The target is the cytochrome c biogenesis heme-transporting ATPase CcmA from Gilvimarinus.

Target sequence: MSEPLLTLENLSCERDGRTLFSGVHYTCNRGTLLQIVGFNGAGKTTLLHTLAGLLPASSGTVLWRGQPAHRQRQAFYQELLYLGHQVPVKPQLSVRENLLWLGALNPPATEAAIAEALAEVDLAGFEDSPSYALSAGQKRRVLLAQLYLSRATLWILDEPFTAIDKAGVQKLEAAMACHAAKGGVVLFTSHQPLAMAEFSILDLSAYQTPQEFADA

Starting minibinder sequence: SRSNVMSDEQYEVAKKVMRELLAEFGIEADSIDEEIESLVSDPEVLLALRQLDIAIQQYEEANQ

In silico complex, binder last:
């Protein structure tokens, strides 16, 4: 039986005084590919932010390797790769500098690893290019290069398939499947059908509370 | 040391990011170079700076 890495215990989250979901229990063992699903407004992004430690849960606990993630922040963030919906590429930094900044909480990447990651996303030779000179698609590929650089065990990917072509989608799915096969954990959201053979689903719609209708 | 170890390049980038952020608030980098050196060496400050970047993304996303 694979070791549990990420555990959600009775997790509830609110936004603007309204409960988005409550009582979520889920265990991600090594090798888990987990899609978070739900209607718009069900709290998918809020859940991902809470798991990444960017927002507090209203109740419940996130455990990493059996211990509360909030009590081991540095260790947890060394094992976490979070790729949000937006592309946080800093225009005044070079491509190399952006990759070093995006990975600043993880063990440092070598120059060779950066070159290899950029080649994987069709940006070979762009290391010293100022990021303001990149197209939107190229900036997206700088963000995705983190998947080839990261040594993080836990990947949290908020709509990672947005604005990439079919070949890019296939590469990203392969990278996610490979990470899980090596014993990592991948949590993601997607509006697109997936070609990946097998993944689990956590449906936030199942965790809506009747209280949102009781005293509105 | 026992804390997170950044490469020399990451350390220089972290300082550059901190200077740029402070400049947006009107704080001149020359007057705070020693403070920046101390701050980016602290893993909790580095974590807070990364979390701030992500929080700004969340704010922009919510207001689109």

All structures and effects on binding described here are computed predictions, not measurements.

## Variant 1: V13Y and A14L

Together, V13Y and A14L are predicted to be severely damaging. In the binder's first helix, Val13 rests against target Glu97, Leu100 and Trp101, while Ala14 just grazes Trp101. The variant cannot be placed reliably on the target, possibly because the larger side chains crowd this tryptophan. The starting sequence remains the working design.

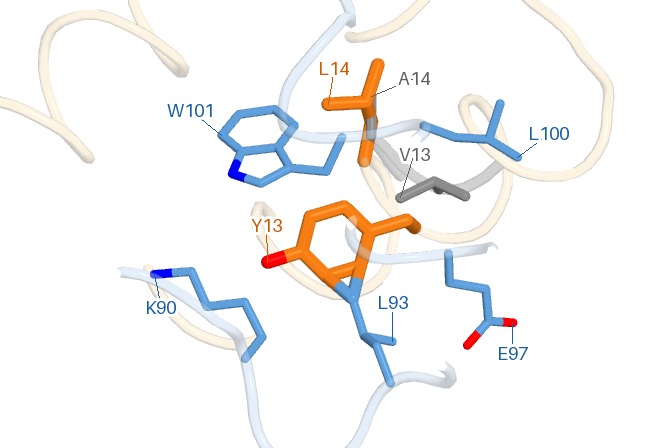
V13Y and A14L near target Glu97, Leu100 and Trp101, with old side chains gray, new ones orange and target residues blue. Here and below, any dashes link polar atoms that lie close in one sampled model; the text goes by what most predictions agree on, which may be fewer bonds.

## Variant 2: Q51F and Q58V

Q51F with Q58V, both in the binder's third helix, is predicted to be tolerated, with little change in affinity. Gln51 hydrogen-bonds to target Arg73 and the Gly53 backbone and touches Leu54, whereas Phe51 lies against Tyr77. Val58 keeps the contact with target His49 and adds Leu54. Nonpolar packing may offset the lost hydrogen bonds, but neither substitution is kept.

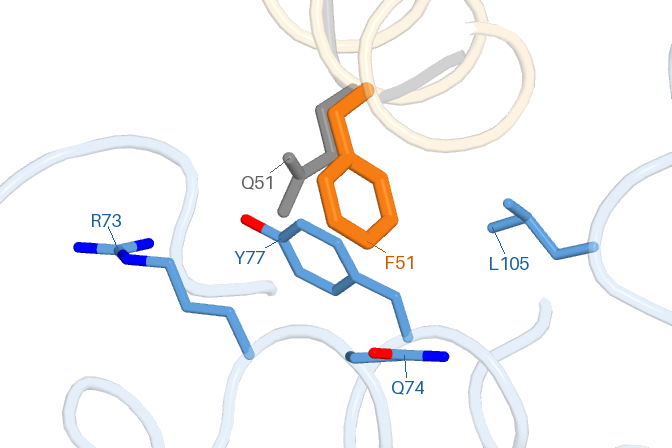
Q51F near target Arg73, Gln74 and Tyr77, with the old binder laid onto the new pose.

## Variant 3: D53Y and Q58M

Predicted affinity decreases sharply with D53Y and Q58M. Binder Asp53, in the third helix, forms a salt bridge with target Lys90 and a hydrogen bond to Trp101, while Gln58 touches His49. No dependable pose emerges. Trading the carboxylate for a bulky, uncharged ring is a plausible cause, though Met58 may contribute.

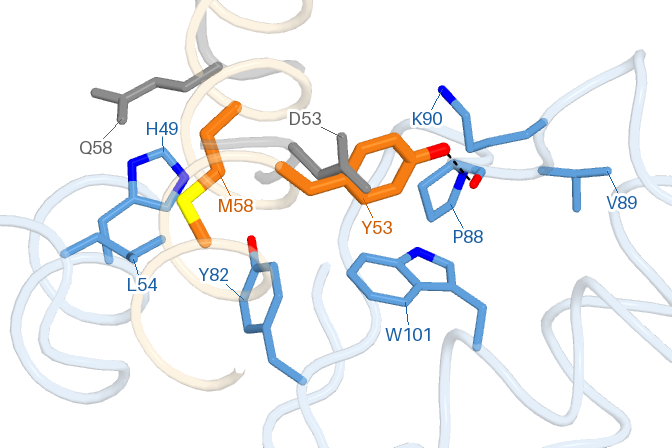
D53Y and Q58M with target His49, Lys90 and Trp101.

## Variant 4: S7N and Q57A

The pair S7N and Q57A is predicted to be advantageous. In the binder's N-terminal loop, Asn7 touches target Pro108 just as serine does. In the third helix, Ala57 keeps glutamine's contact with target Pro88 and gives up Gln86. Elsewhere, binder Ala14 settles against Trp101, Val5 reaches Asn106, and Arg50 hydrogen-bonds to the Leu102 backbone. The shorter side chain may let the binder seat more closely, although neither substitution is tested alone. Both enter the working design.

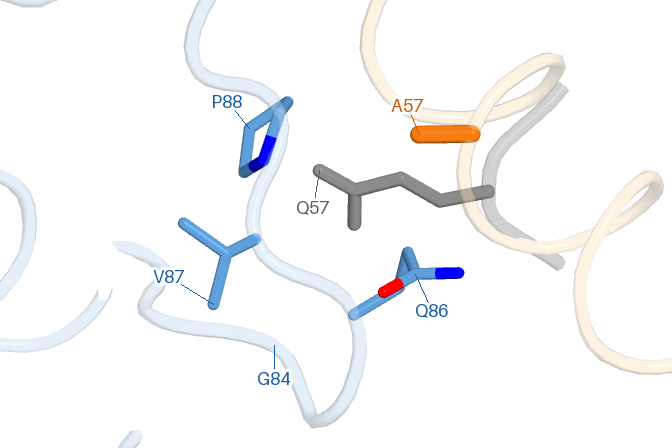
Q57A beside target Gln86 and Pro88.

## Variant 5: N7Y, K16D and L49I

Combining N7Y, K16D and L49I brings a large decrease in predicted affinity. In the working design, Asn7 meets target Pro108, Lys16 in the first helix pairs with Glu97, and Leu49 in the third leans on Trp101. The variant has no credible pose. Asp16 would put a negative charge near Glu97, suggesting repulsion, but the other substitutions could also matter.

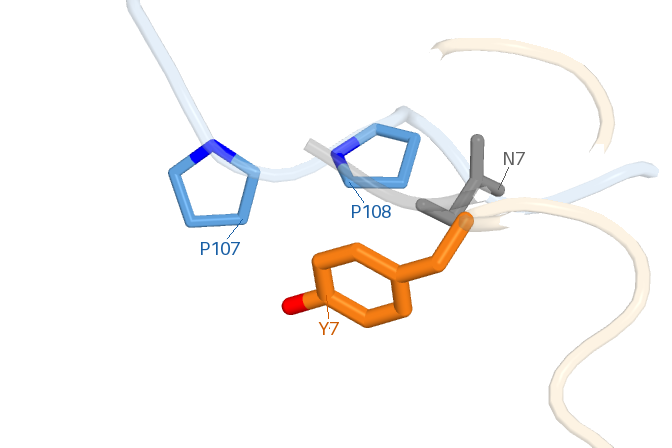
N7Y beside target Pro107 and Pro108.

## Variant 6: V5T and E44Y

V5T plus E44Y is predicted to be strongly damaging. In the binder's loop, Thr5 loses valine's contact with target Asn106. Near the start of the third helix, Tyr44 only brushes Gln74, where glutamate forms a salt bridge with Arg73. The neighboring backbone hydrogen bond from binder Pro43 to Gln74 also disappears. Losing the charge pair probably loosens this end of the helix.

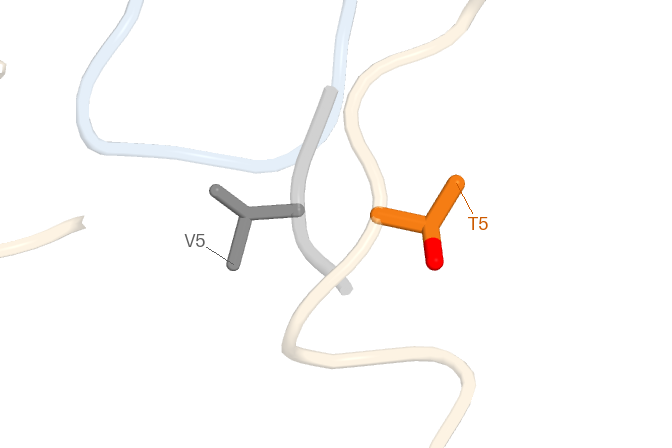
V5T, with the old binder laid onto the new pose and no target residue close enough to draw.

## Variant 7: Q10T and D53V

With Q10T and D53V, predicted affinity decreases steeply. Binder Gln10, in the first helix, hydrogen-bonds to the backbone of target Leu100 and reaches Pro108; the shorter threonine only rests on Leu100 and Ala104. Val53 can reproduce neither aspartate's salt bridge to Lys90 nor its hydrogen bond to Trp101. Both sites seem to need polar groups that reach their partners, though the two losses cannot be weighed separately.

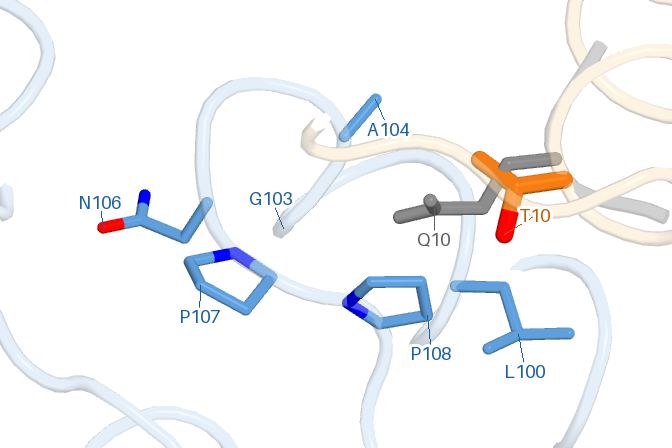
Q10T near target Leu100, Ala104 and Pro108.

## Variant 8: E20A and Q58L

E20A and Q58L are predicted to be damaging as a pair. Binder position 20, in the first helix, makes only glancing contact with either side chain. In the working design, Gln58 now hydrogen-bonds to the backbone of target Gln86. Leucine touches His49 and Leu54 but cannot make that bond, which may explain the decline despite new polar contacts from binder Glu9 and Gln51.

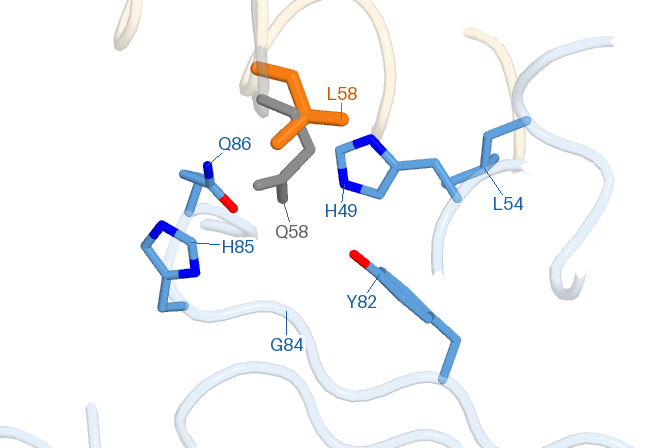
Q58L among target His49, Leu54 and Gln86.

## Variant 9: V5L and A14W

Introducing V5L and A14W is predicted to be highly damaging. Binder Leu5 meets target Leu105 instead of Asn106. Trp14 lies against Trp101 and Ala104 and hydrogen-bonds to the Trp101 backbone. However, binder Leu46 in the third helix loses its hold on Trp101 and Leu105. The added bulk appears to displace existing packing, so the new contacts may come at too high a price.

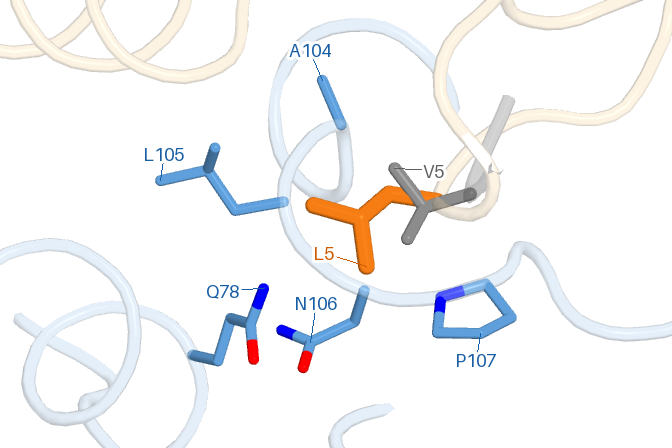
V5L near target Leu105 and Asn106.

## Variant 10: V13W and P43Q

A large decrease in predicted affinity follows V13W and P43Q. Binder Val13 sits against target Glu97 and Trp101, and the backbone of Pro43 hydrogen-bonds to Gln74. No reliable complex is modelled. As in variant 1, an aromatic ring may be too large for position 13, though removing proline could also disturb the start of the third helix.

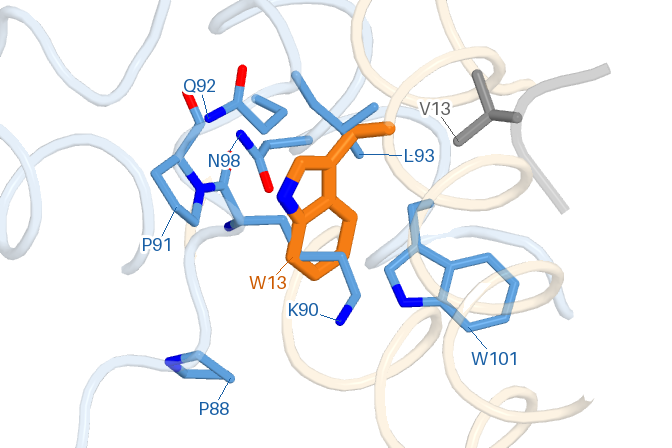
V13W near target Lys90, Leu93 and Trp101, with the variant laid onto the earlier design's pose.

## Variant 11: V17L, Q58N and E61K

The combination of V17L, Q58N and E61K is predicted to be very damaging. Binder Val17, in the first helix, touches target Lys90 and Trp101, while Gln58 and Glu61 engage Gln86 from the far end of the third. The variant's placement is too uncertain to show whether the larger leucine, the shorter amide or the charge reversal is responsible.

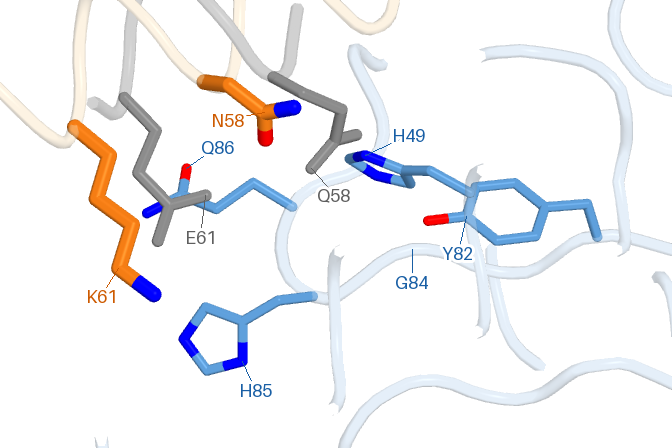
Q58N and E61K near target His49, His85 and Gln86.

## Variant 12: E44S and A57V

Predicted affinity decreases greatly when E44S accompanies A57V. Binder Ser44 makes no lasting contact, so the salt bridge to target Arg73 is lost again. Val57 touches both Gln86 and Pro88, but neighboring Gln58 trades its hydrogen bond to the Gln86 backbone for one to His49. The missing charge and a helix nudged aside by valine could both contribute.

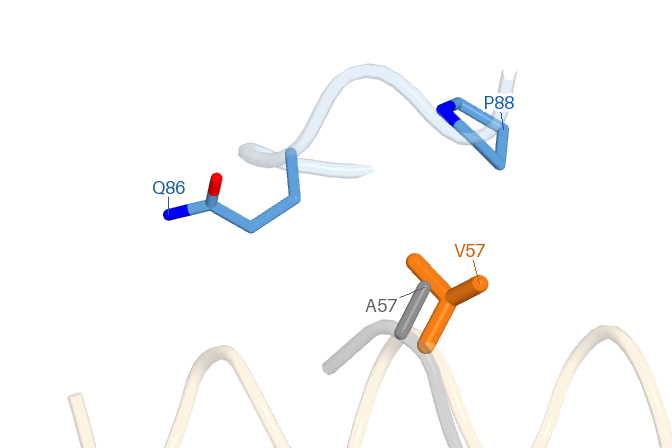
A57V beside target Gln86 and Pro88.

## Variant 13: N4F and V5G

With N4F and V5G in the binder's N-terminal loop, predicted affinity increases. Asn4 has no stable partner in the working design, whereas Phe4 nestles against target Gln74, Gln78 and Leu105. Gly5 gives up Asn106 and only skims Pro107 and Pro108, while binder Gln10 gains a hydrogen bond to the Asn106 backbone. Glycine's flexibility may help the ring reach its partly nonpolar patch. Both substitutions are carried forward.

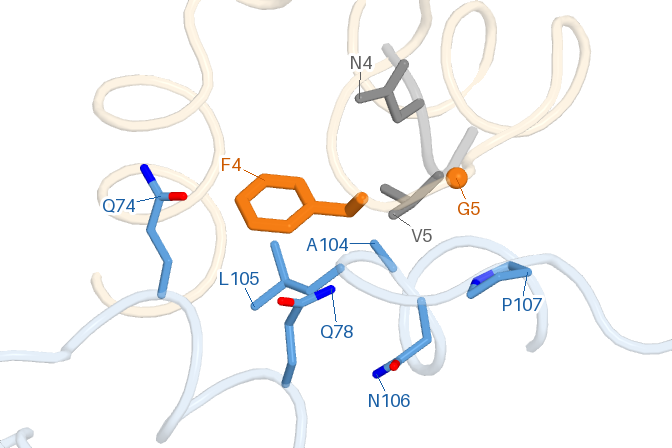
N4F and V5G near target Gln74, Gln78, Leu105 and Asn106.

## Variant 14: K16R, E20L and I32L

Together, K16R, E20L and I32L are predicted to be advantageous. Binder Arg16 preserves the salt bridge to target Glu97 and the contact with Leu93, and its guanidinium group offers a further hydrogen bond, to the Gln92 backbone. Leu20 packs against Lys90 and Gln92, which glutamate hardly reaches. Loop position 32 stays clear of the target. The gain probably comes from the first helix, and all three substitutions join the working design.

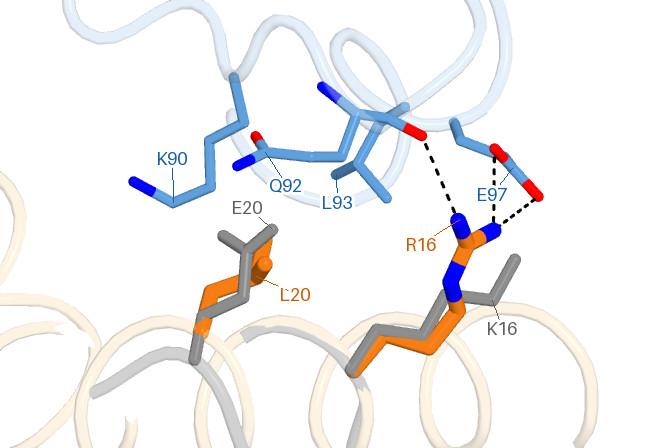
K16R and E20L with target Lys90, Gln92, Leu93 and Glu97.

## Variant 15: M18A, A55Q and Q58L

M18A, A55Q and Q58L are jointly predicted to be damaging. Binder position 18, in the first helix, has no regular target contact before or after. In the third helix, Gln55 adds a hydrogen bond to the backbone of target Leu54, which alanine only grazes. Leu58 retains His49 but gives up glutamine's packing on Tyr82 and Gln86 and its hydrogen bonds to the His85 and Gln86 backbones. That loss likely outweighs the new bond.

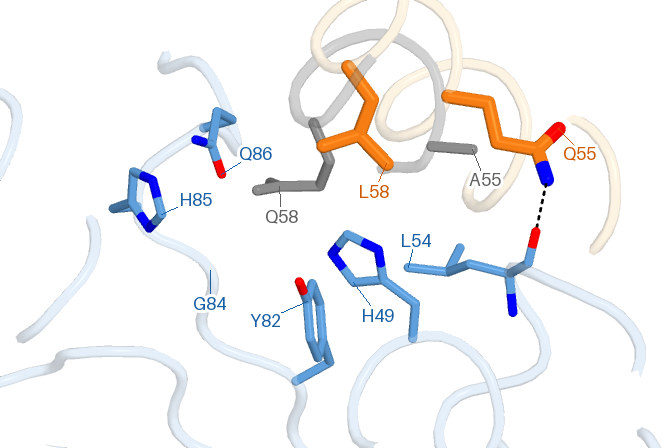
A55Q and Q58L near target His49, Leu54, His85 and Gln86.

## Variant 16: F25V, A55Q and Q58L

Predicted affinity decreases with F25V, A55Q and Q58L. Binder position 25, in the first helix, does not engage the target with either residue. Gln55 again bonds to the backbone of target Leu54, and Leu58 again keeps only His49. The repeated result points to the shared pair, and variant 8 makes Q58L the likelier cause, although shrinking residues 18 or 25 could affect the binder's fold.

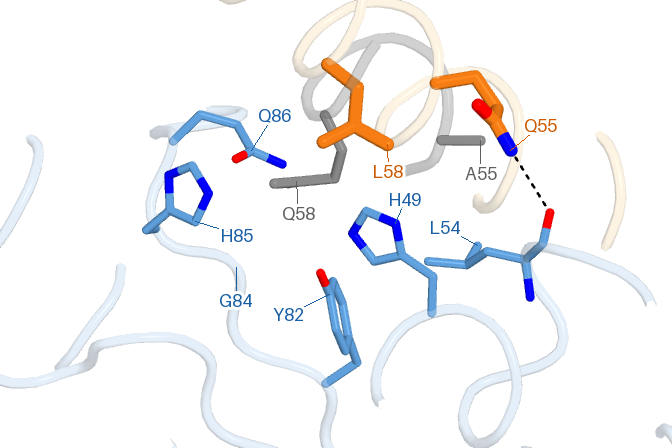
A55Q and Q58L with target Leu54, Tyr82, His85 and Gln86.

## What this target wants

The best design is variant 14, which carries N4F, V5G, S7N, K16R, E20L, I32L and Q57A. Its interface is modelled with confidence, and its predicted affinity is far above that of the starting design.

Final sequence: SRSFGMNDEQYEVAKRVMRLLLAEFGIEADSLDEEIESLVSDPEVLLALRQLDIAIAQYEEANQ

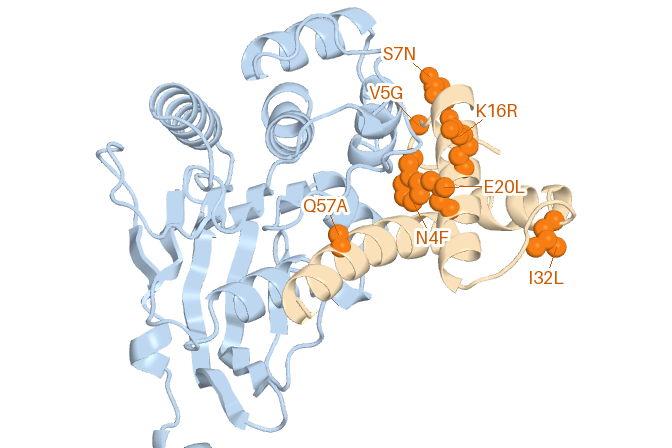
The whole final complex, with the target pale blue, the binder pale orange and side chains that differ from the start as orange spheres.

Target Trp101 is the center of the interface. The predictions favor surrounding it with compact nonpolar side chains at binder positions 13, 14 and 17, supported by Leu46, Leu49 and Arg50. Nearby, binder Leu47 and Ile54 cover target Tyr77 and Tyr82, respectively.

Around this core, they favor matched charges: binder Asp53 for target Lys90, Glu44 for Arg73, and Arg16 for Glu97. Glutamines at binder positions 10 and 58 have the reach to bond with the target's backbone, although valine at 58 is tolerated alongside Phe51 in the starting design. At the edges, the favored choices are Phe4 with a flexible Gly5, a nonpolar Leu20 and a small Ala57.

Because every variant combines substitutions, these preferences remain inferences. The predictions argue against enlarging binder positions 13 and 14, removing the acids at 44 and 53, making position 16 acidic, or replacing Gln58 once it bonds to the target's backbone.